# Binder side chains at an acidic, glycine-lined site on a SUKH-3 immunity protein

The target is a SUKH-3 immunity protein from Promicromonosporaceae, and the binder is a nanobody. The chemical problem lies in the variety of the site. Acidic side chains are scattered across it and invite positive charge, yet between them lie an exposed phenylalanine, a tryptophan and a strand rich in glycine, which offers a binder little beyond its backbone and a flat surface. A good binder must therefore place charge, aromatic surface and small, well-fitted groups side by side. Everything reported here, structures and outcomes alike, is computed rather than measured: the judgments of binding are predictions that rest on how a model scores the interface.

Target sequence: MDASSLVARVADVYARSHPPSWPNPHADREASEEEYSRVTDPERYAAVLLRARAWVEVLSGLPDVEASRDGSGVRLVSARPGTWPLVVVEEFPDGGVPSVRVGLADAAEAELFPDCGCDACDFGSADLLEGLDGAVLELLGGAVLLVGDDWQGLWTTDGGGSVSGGARIPELEQVMAWGERAYAGDAAAAPEGVRVLVNRAWAR

Starting nanobody sequence: EVQLVESGGGLVQAGGSLRLFCAASGFLVSSFDMAWLRQAPGKRREWVALISTDGGTKYADSVKDRFTISRDNAKNTVSLQMNSLKPEDTAIYFCARQTRYRPNLWGQGTQVTVSS

Here is the predicted structure of the unmutated complex.
Amino acid sequence: MDASSLVARVADVYARSHPPSWPNPHADREASEEEYSRVTDPERYAAVLLRARAWVEVLSGLPDVEASRDGSGVRLVSARPGTWPLVVVEEFPDGGVPSVRVGLADAAEAELFPDCGCDACDFGSADLLEGLDGAVLELLGGAVLLVGDDWQGLWTTDGGGSVSGGARIPELEQVMAWGERAYAGDAAAAPEGVRVLVNRAWAR
Amino acid sequence: EVQLVESGGGLVQAGGSLRLFCAASGFLVSSFDMAWLRQAPGKRREWVALISTDGGTKYADSVKDRFTISRDNAKNTVSLQMNSLKPEDTAIYFCARQTRYRPNLWGQGTQVTVSS
Repeated sequence: MDASSLVARVADVYARSHPPSWPNPHADREASEEEYSRVTDPERYAAVLLRARAWVEVLSGLPDVEASRDGSGVRLVSARPGTWPLVVVEEFPDGGVPSVRVGLADAAEAELFPDCGCDACDFGSADLLEGLDGAVLELLGGAVLLVGDDWQGLWTTDGGGSVSGGARIPELEQVMAWGERAYAGDAAAAPEGVRVLVNRAWAR
Repeated sequence: EVQLVESGGGLVQAGGSLRLFCAASGFLVSSFDMAWLRQAPGKRREWVALISTDGGTKYADSVKDRFTISRDNAKNTVSLQMNSLKPEDTAIYFCARQTRYRPNLWGQGTQVTVSS
């Protein structure tokens, strides 16, 4: 099943829950100073939980994918050779909005949706959901997770990536090179002490 | 609607120059790190340049000192000035909005072809 077919199925499952939606309040203006500390209608962010649950349902329905639940989240495992588990975790932070983390298992930090729950970071529900969809699709398309002592890097097959962590993190370009070589079969390109986790595509 | 649209691609002789533009809708380019990437035939997409929200820039070694990324907040655009072009620079060039995790919005790309 290709990416556009997966997203269409996710959208169908998502729509059955009658989710909230809202427009982009910053389509033609900058955020005001008060928006950096304000959260309008935080319960509407349940939309991102509903979207993540739709992803879990659709992926769990694939013949080579199994899901397991744990009180903190869902772990999705593909039977395809060379794949690594995907983890989806719902979070309900005190004073924040309903949120979802999505990443490969054993990531030091999985991507958070929304990354920032204040009104200044709000570009409408469609942008939030497209961000989540894009993150899942990038991971399913192939990725390398690099875990150092106090840093983490991610490389994906479509040219995306990042590095984050404490005071002494590698340059992004180095992380991208290590990820690319590891994906090509040369995990030893990364420095000693770096854990290298390769996730091949979950392609059909 | 949140989107990026690239323009300014075309055919240019080796040694020549070209300027690419990226127009953003639905968000302000001043609020995000912005990047240019490229995909040559038969290759994976690779990073070319990044401009951070504070105005700092980074470049791939292969384009350093030849390419310049810039941002025009009044026009809500990002540009890539490409000088001393080589046939190896032939690619589809993409503009991207970069979060701290990954690019999360892509343009459709603009073709640059450098003839020898």

Numbering is sequential along each chain, not an antibody scheme. In the starting model, the binder's CDR3 supplies most of the polar contacts. Arg97 forms a salt bridge with target Asp127, Arg100 with Glu109, and Arg102 with Glu111 and Glu138. Tyr101 reaches Glu109 and Asp115, while Pro103 lies against Gly160. In CDR1, Phe27 and Phe32 both contact target Phe123. In CDR2, Lys58 pairs with Glu171. The framework also takes part, with Arg44 against Trp155 and Arg45 at Asp158.

1. The first round makes two CDR3 changes together, Y101F/R102N. The pair is predicted to be strongly deleterious relative to the starting design, and neither change is kept. Before the round, the Tyr101 side chain hydrogen-bonds to target Glu109 and Asp115, and its backbone bonds to Ser162. Arg102 forms salt bridges with Glu111 and Glu138. Phenylalanine lacks the hydroxyl and asparagine lacks the charge, so lost polar pairing is a plausible reason. The model does not place the new residues reliably, however, and the round cannot divide the blame between them.

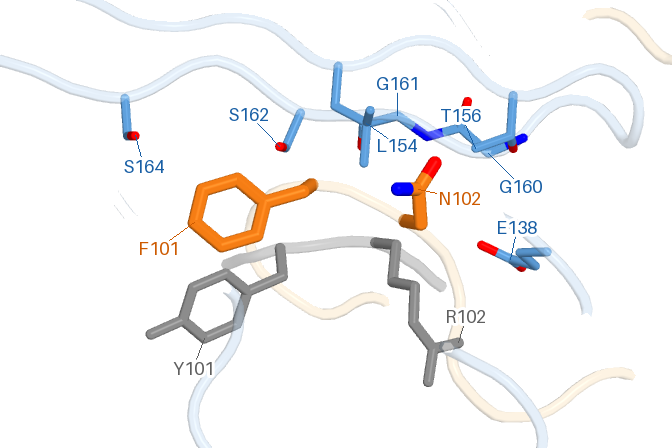
Y101F/R102N laid onto the earlier design's pose, with old side chains gray, new ones orange and target residues, among them Glu138, Gly161 and Ser162, blue. In every panel, a dashed line is a polar contact in that particular model; the text counts only contacts that most of the models share.

2. R102H changes the same arginine alone. It is far inferior by the score, and Arg102 stays. In the best design so far, this CDR3 side chain bridges target Glu111 and Glu138, lies against Ala135 and hydrogen-bonds to the backbone of Gly131. Histidine is shorter and usually carries little positive charge near neutral pH, so it probably serves the two glutamates poorly. No dependable contacts can be read for His102 itself.

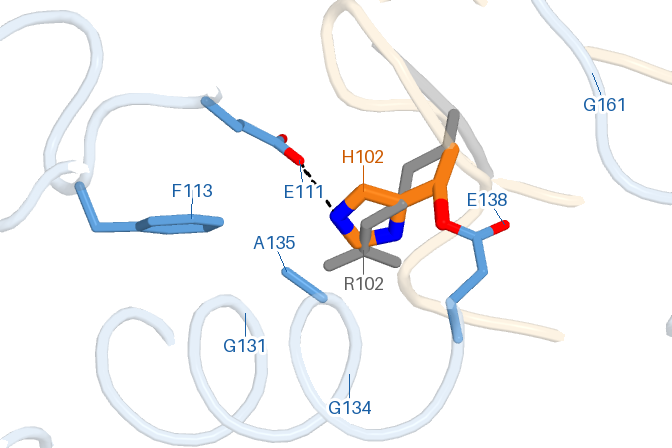
R102H in close-up, with target residues including Glu111, Ala135 and Glu138.

3. Y59H/P103K joins a change in CDR2 to one in CDR3. The double variant comes out far behind in the prediction and is dropped. Tyr59 has only a slight contact with target Glu173, whereas Pro103 sits against Gly160. Lysine replaces a compact, nonpolar ring with a long, charged chain, which may suit the glycine surface badly. That remains a guess, since both new residues are poorly resolved in the model and the changes were not separated.

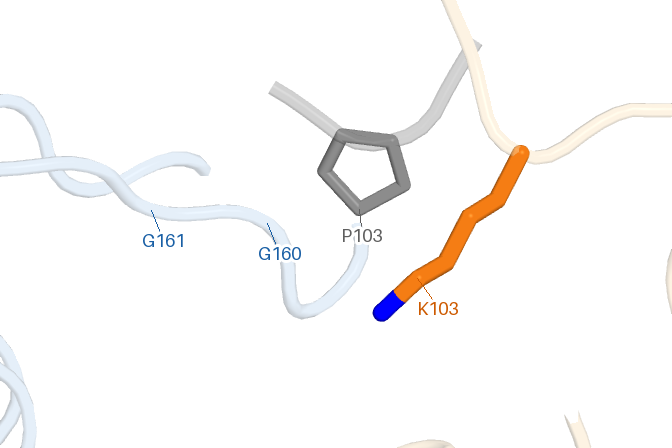
P103K in close-up, with target residues Gly160 and Gly161.

4. T99I changes a CDR3 threonine. The model expects a much weaker binder, so Thr99 is retained. This is surprising from the contacts alone, because Thr99 makes only marginal contact with target Glu111. Isoleucine exchanges a polar side chain for a purely hydrophobic one close to an acid, an unfavorable trade in principle. Even so, the contacts do not account for so large a loss, and the new residue has no trustworthy placement.

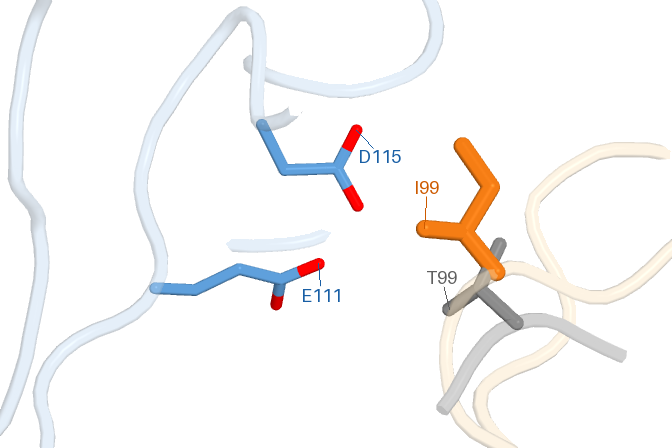
T99I in close-up, with target residues Glu111 and Asp115.

5. Y101H returns to the CDR3 tyrosine, this time by itself. It is predicted to destabilize the complex severely, and the best design so far remains the starting one. Tyr101 combines hydrogen bonds to target Glu109 and Asp115 with broad contact across Glu109, Ala110 and Glu111. Histidine is also aromatic and polar, but it is smaller and has no phenol group, so it may not fill both roles. The model gives no reliable position for His101.

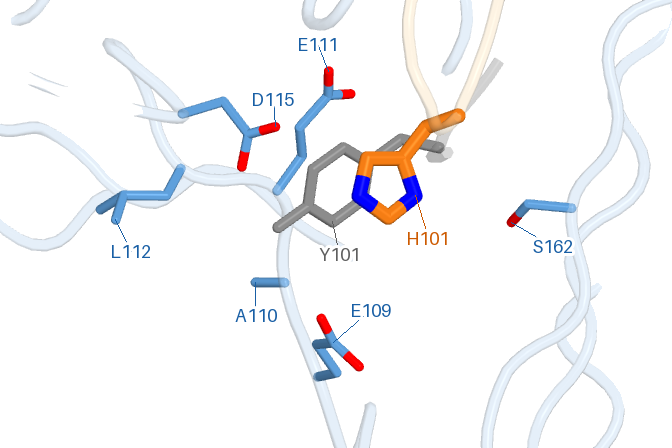
Y101H in close-up, with target residues including Glu109, Ala110, Asp115 and Ser162.

6. L28P/R100S pairs a CDR1 change with a CDR3 change. The pair comes out ahead in the prediction by a plain margin, and both changes are carried forward. Leu28 had rested against target Glu30; Pro28 instead meets Phe123, a partner better matched to a nonpolar side chain. Arg100 gives up its salt bridge with Glu109, and Ser100 makes only slight contact with Asp115 and Ser162. The gain belongs to the pair: nothing here shows which change produces it, only that losing this salt bridge is tolerable in this combination.

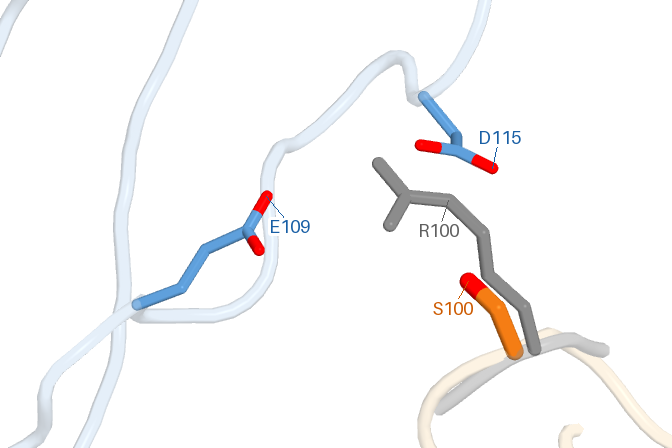
R100S in close-up, with target residues Glu109 and Asp115.

7. G26S/L50Y, built on that improved design, alters CDR1 and CDR2. It is expected to be a weaker binder, by a clear but not extreme margin, and is not adopted. Ser26 keeps the backbone hydrogen bond to target Asn24 and even adds contact with Ala27. Tyr50, by contrast, loses the faint touch that Leu50 had on Leu172. That small loss hardly explains the result, and the two changes cannot be told apart.

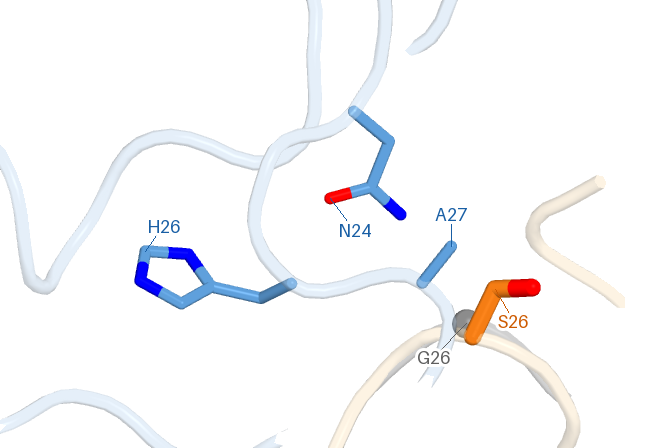
G26S in close-up, with target residues Asn24, His26 and Ala27.

8. P103L tests the CDR3 proline alone. By the score it is far inferior, and Pro103 is restored. Leu103 still lies against target Gly160, so the local contact survives while its surroundings change. The Gln98 side chain loses its hydrogen bond to the backbone of Gly161, and Tyr101 no longer rests on Glu109 and Ala110. New contacts appear, including a hydrogen bond from Ser100 to Asp115, but they do not compensate. The bulkier, more flexible leucine may disturb its neighbors in the loop.

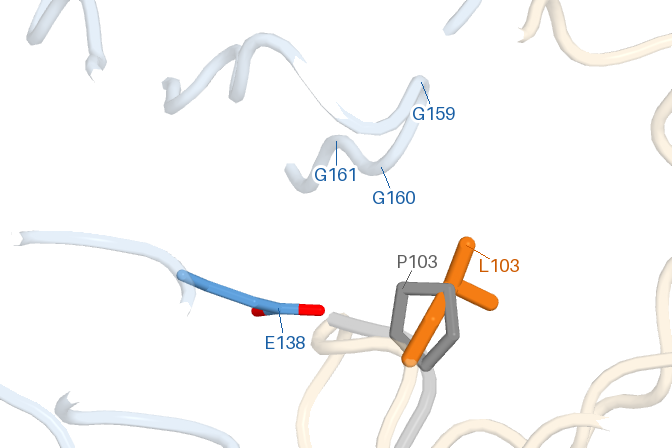
P103L in close-up, with target residues including Glu138, Gly160 and Gly161.

9. F27A/P103V combines a CDR1 change with another substitution at the proline. Together they are predicted to be highly deleterious, and both are discarded. Phe27 contacts target Phe123, and alanine removes nearly all of the aromatic surface available for that contact, which is a likely cost. Valine meanwhile replaces the proline beside Gly160. Neither new residue is confidently placed, so their separate effects remain unknown.

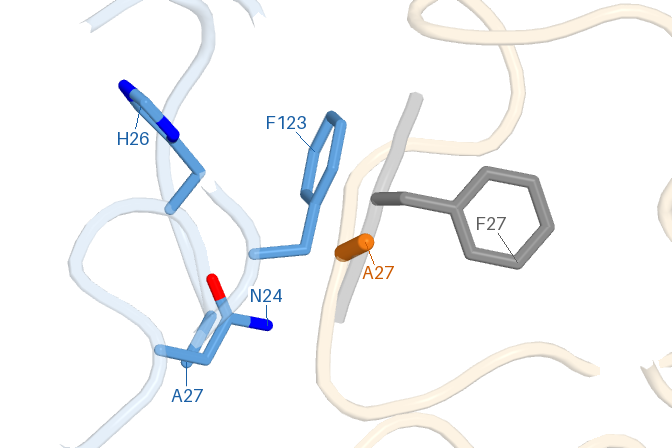
F27A in close-up, with target residues including Asn24, Ala27 and Phe123.

10. K58R is a conservative change in CDR2. It is predicted to stabilize the complex, again by a plain margin, and Arg58 joins Pro28 and Ser100 in the best design so far. Lysine and arginine both form a salt bridge with target Glu171, so the listed contact is the same before and after. Arginine's larger charged group, with more capacity for hydrogen bonding, may serve the acid better, but the contacts alone do not prove it.

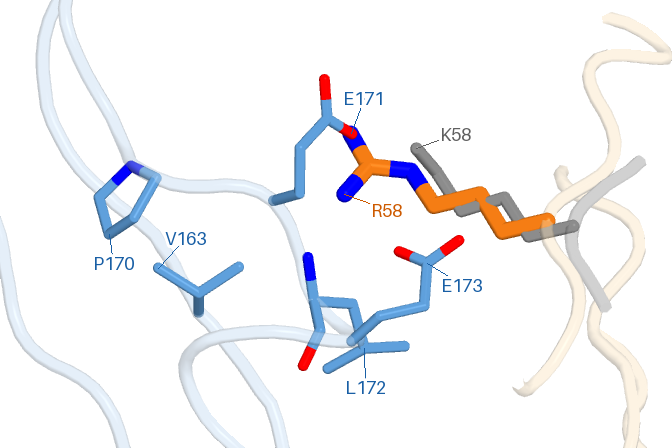
K58R in close-up, with target residues including Glu171, Leu172 and Glu173.

11. P28F/Q98Y places larger aromatic residues in CDR1 and CDR3. The prediction puts this variant far behind, and Pro28 and Gln98 both stay. Phe28 leaves target Phe123 and lies against Arg29 and Glu30 instead. Tyr98 makes only slight contact with Gly160 and Gly161, without the side-chain hydrogen bond that Gln98 gave to the Gly161 backbone. Elsewhere, Arg45 loses its bond to the backbone of Asp158. Added bulk may be the common problem, though the pair leaves each share undecided.

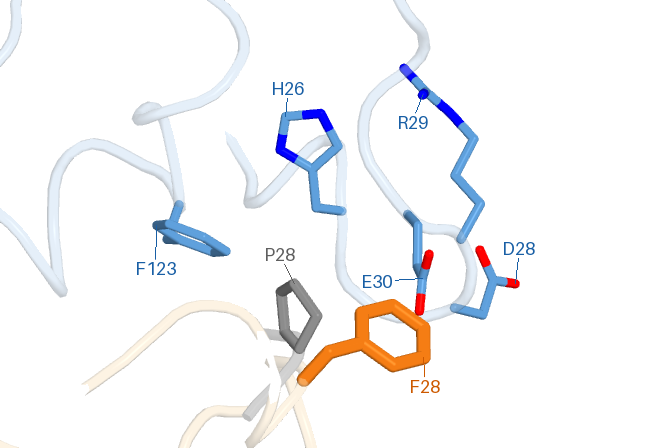
P28F in close-up, with target residues including Arg29, Glu30 and Phe123.

12. G26V puts a branched hydrophobic side chain at the CDR1 glycine. It is expected to be a much weaker binder and is rejected. The backbone hydrogen bond from residue 26 to target Asn24 survives, so its loss cannot be the cause. What disappears is the contact between the binder's Val2 and target Asp127. The extra bulk may push on this neighboring region, although one missing contact seems a thin explanation for so large a drop.

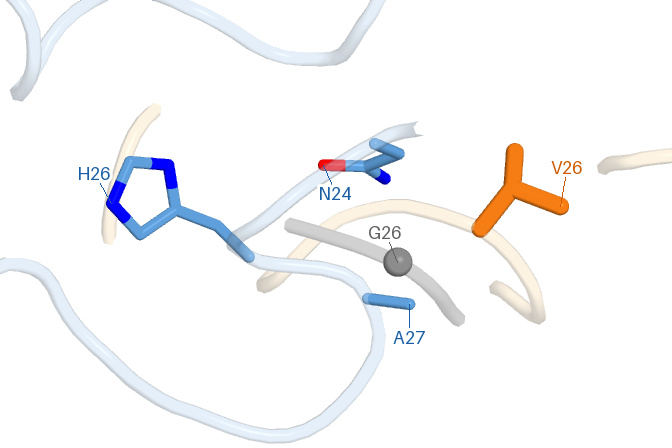
G26V in close-up, with target residues Asn24, His26 and Ala27.

13. F32Y/S100I changes CDR1 and CDR3 at once. The two are strongly destabilizing in the prediction, and neither is kept. Phe32 sits against target Phe123, and tyrosine adds a hydroxyl to that hydrophobic contact. Ser100 has only a marginal touch on Ser162, where isoleucine would be larger and nonpolar. Either swap could be harmful, but the model does not settle the new side chains and the round does not isolate them.

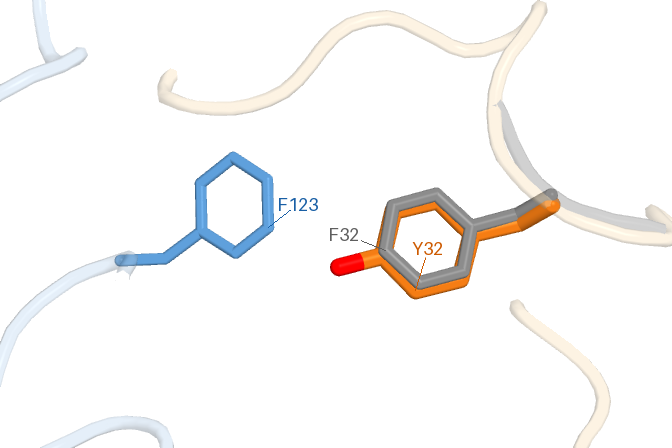
F32Y laid onto the earlier design's pose, with target residue Phe123.

14. F32W changes the CDR1 phenylalanine alone. It too is far inferior by the score, and Phe32 remains. Tryptophan is aromatic, so it might seem a natural partner for target Phe123, but it is considerably larger. Poor fit is therefore the likelier explanation than any lack of aromatic character. The placement of Trp32 is too uncertain to confirm this.

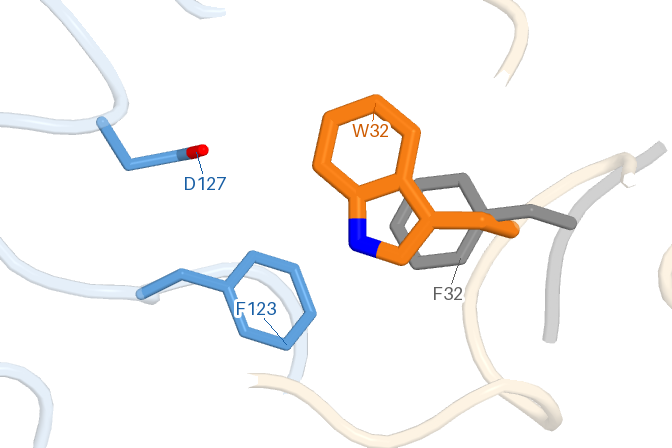
F32W in close-up, with target residues Phe123 and Asp127.

15. L50K introduces a positive charge in CDR2. It is predicted to be deleterious to a plain rather than drastic degree, and Leu50 is retained. Both the old leucine and the new lysine make only a slight contact with target Leu172. A charged side chain gains little from a hydrophobic neighbor, which may contribute, but the listed contacts are unchanged and do not explain the decline.

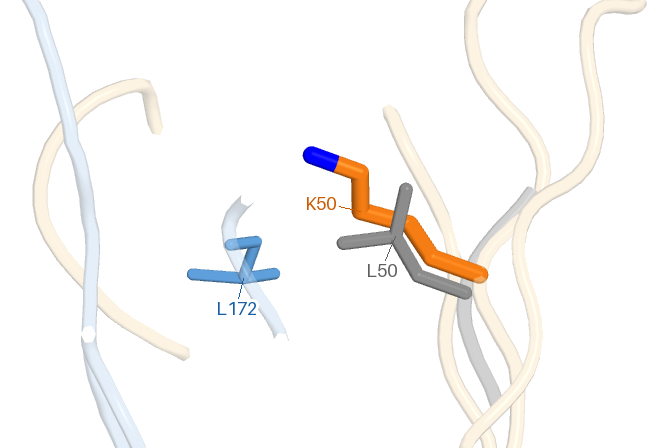
L50K in close-up, with target residue Leu172.

The overall best design thus carries L28P/R100S/K58R, and by the score it is far superior to the starting nanobody. Its interface is modelled with moderate confidence.

Final nanobody sequence: EVQLVESGGGLVQAGGSLRLFCAASGFPVSSFDMAWLRQAPGKRREWVALISTDGGTRYADSVKDRFTISRDNAKNTVSLQMNSLKPEDTAIYFCARQTSYRPNLWGQGTQVTVSS

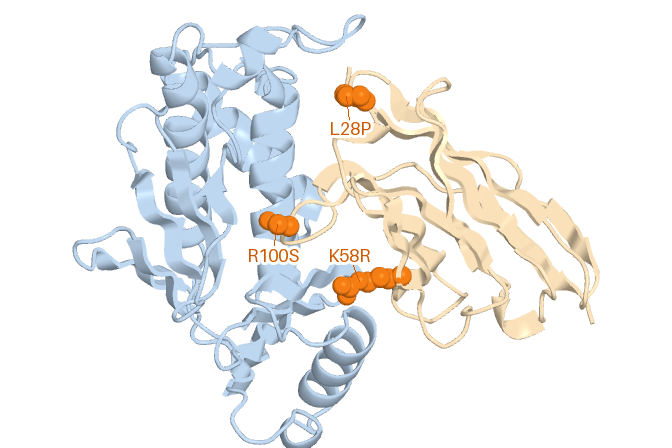
The whole final complex, with the target pale blue, the binder pale orange and the side chains that differ from the start shown as orange spheres.

What this target wants from a binder, as far as the predictions show, is charge in selected places and close fit elsewhere. They favor arginine at 102, facing target Glu111 and Glu138, and arginine at 58, facing Glu171. Arg97, paired with Asp127, fits the same pattern but was never varied. Positive charge is not useful everywhere: Arg100 was dispensable alongside L28P, and lysine at 50 was unfavorable.

CDR3 also needs Tyr101, which offers both polar and aromatic contact to the Glu109 to Glu111 stretch; histidine alone fared badly there, as did phenylalanine in a pair. At 103 the predictions favor proline against Gly160. Leucine failed alone, while lysine and valine failed only in company. Thr99 is best left alone, for reasons the contacts do not reveal.

Around target Phe123, the favored side chains are phenylalanine at 32, where tryptophan is too much, and probably phenylalanine at 27 and proline at 28, both judged only from paired changes. Gly26 should stay small, since valine is strongly disfavored. The general caution is against adding bulk to a contact that already fits: a variant can keep its own contact with the target and still be predicted to bind worse.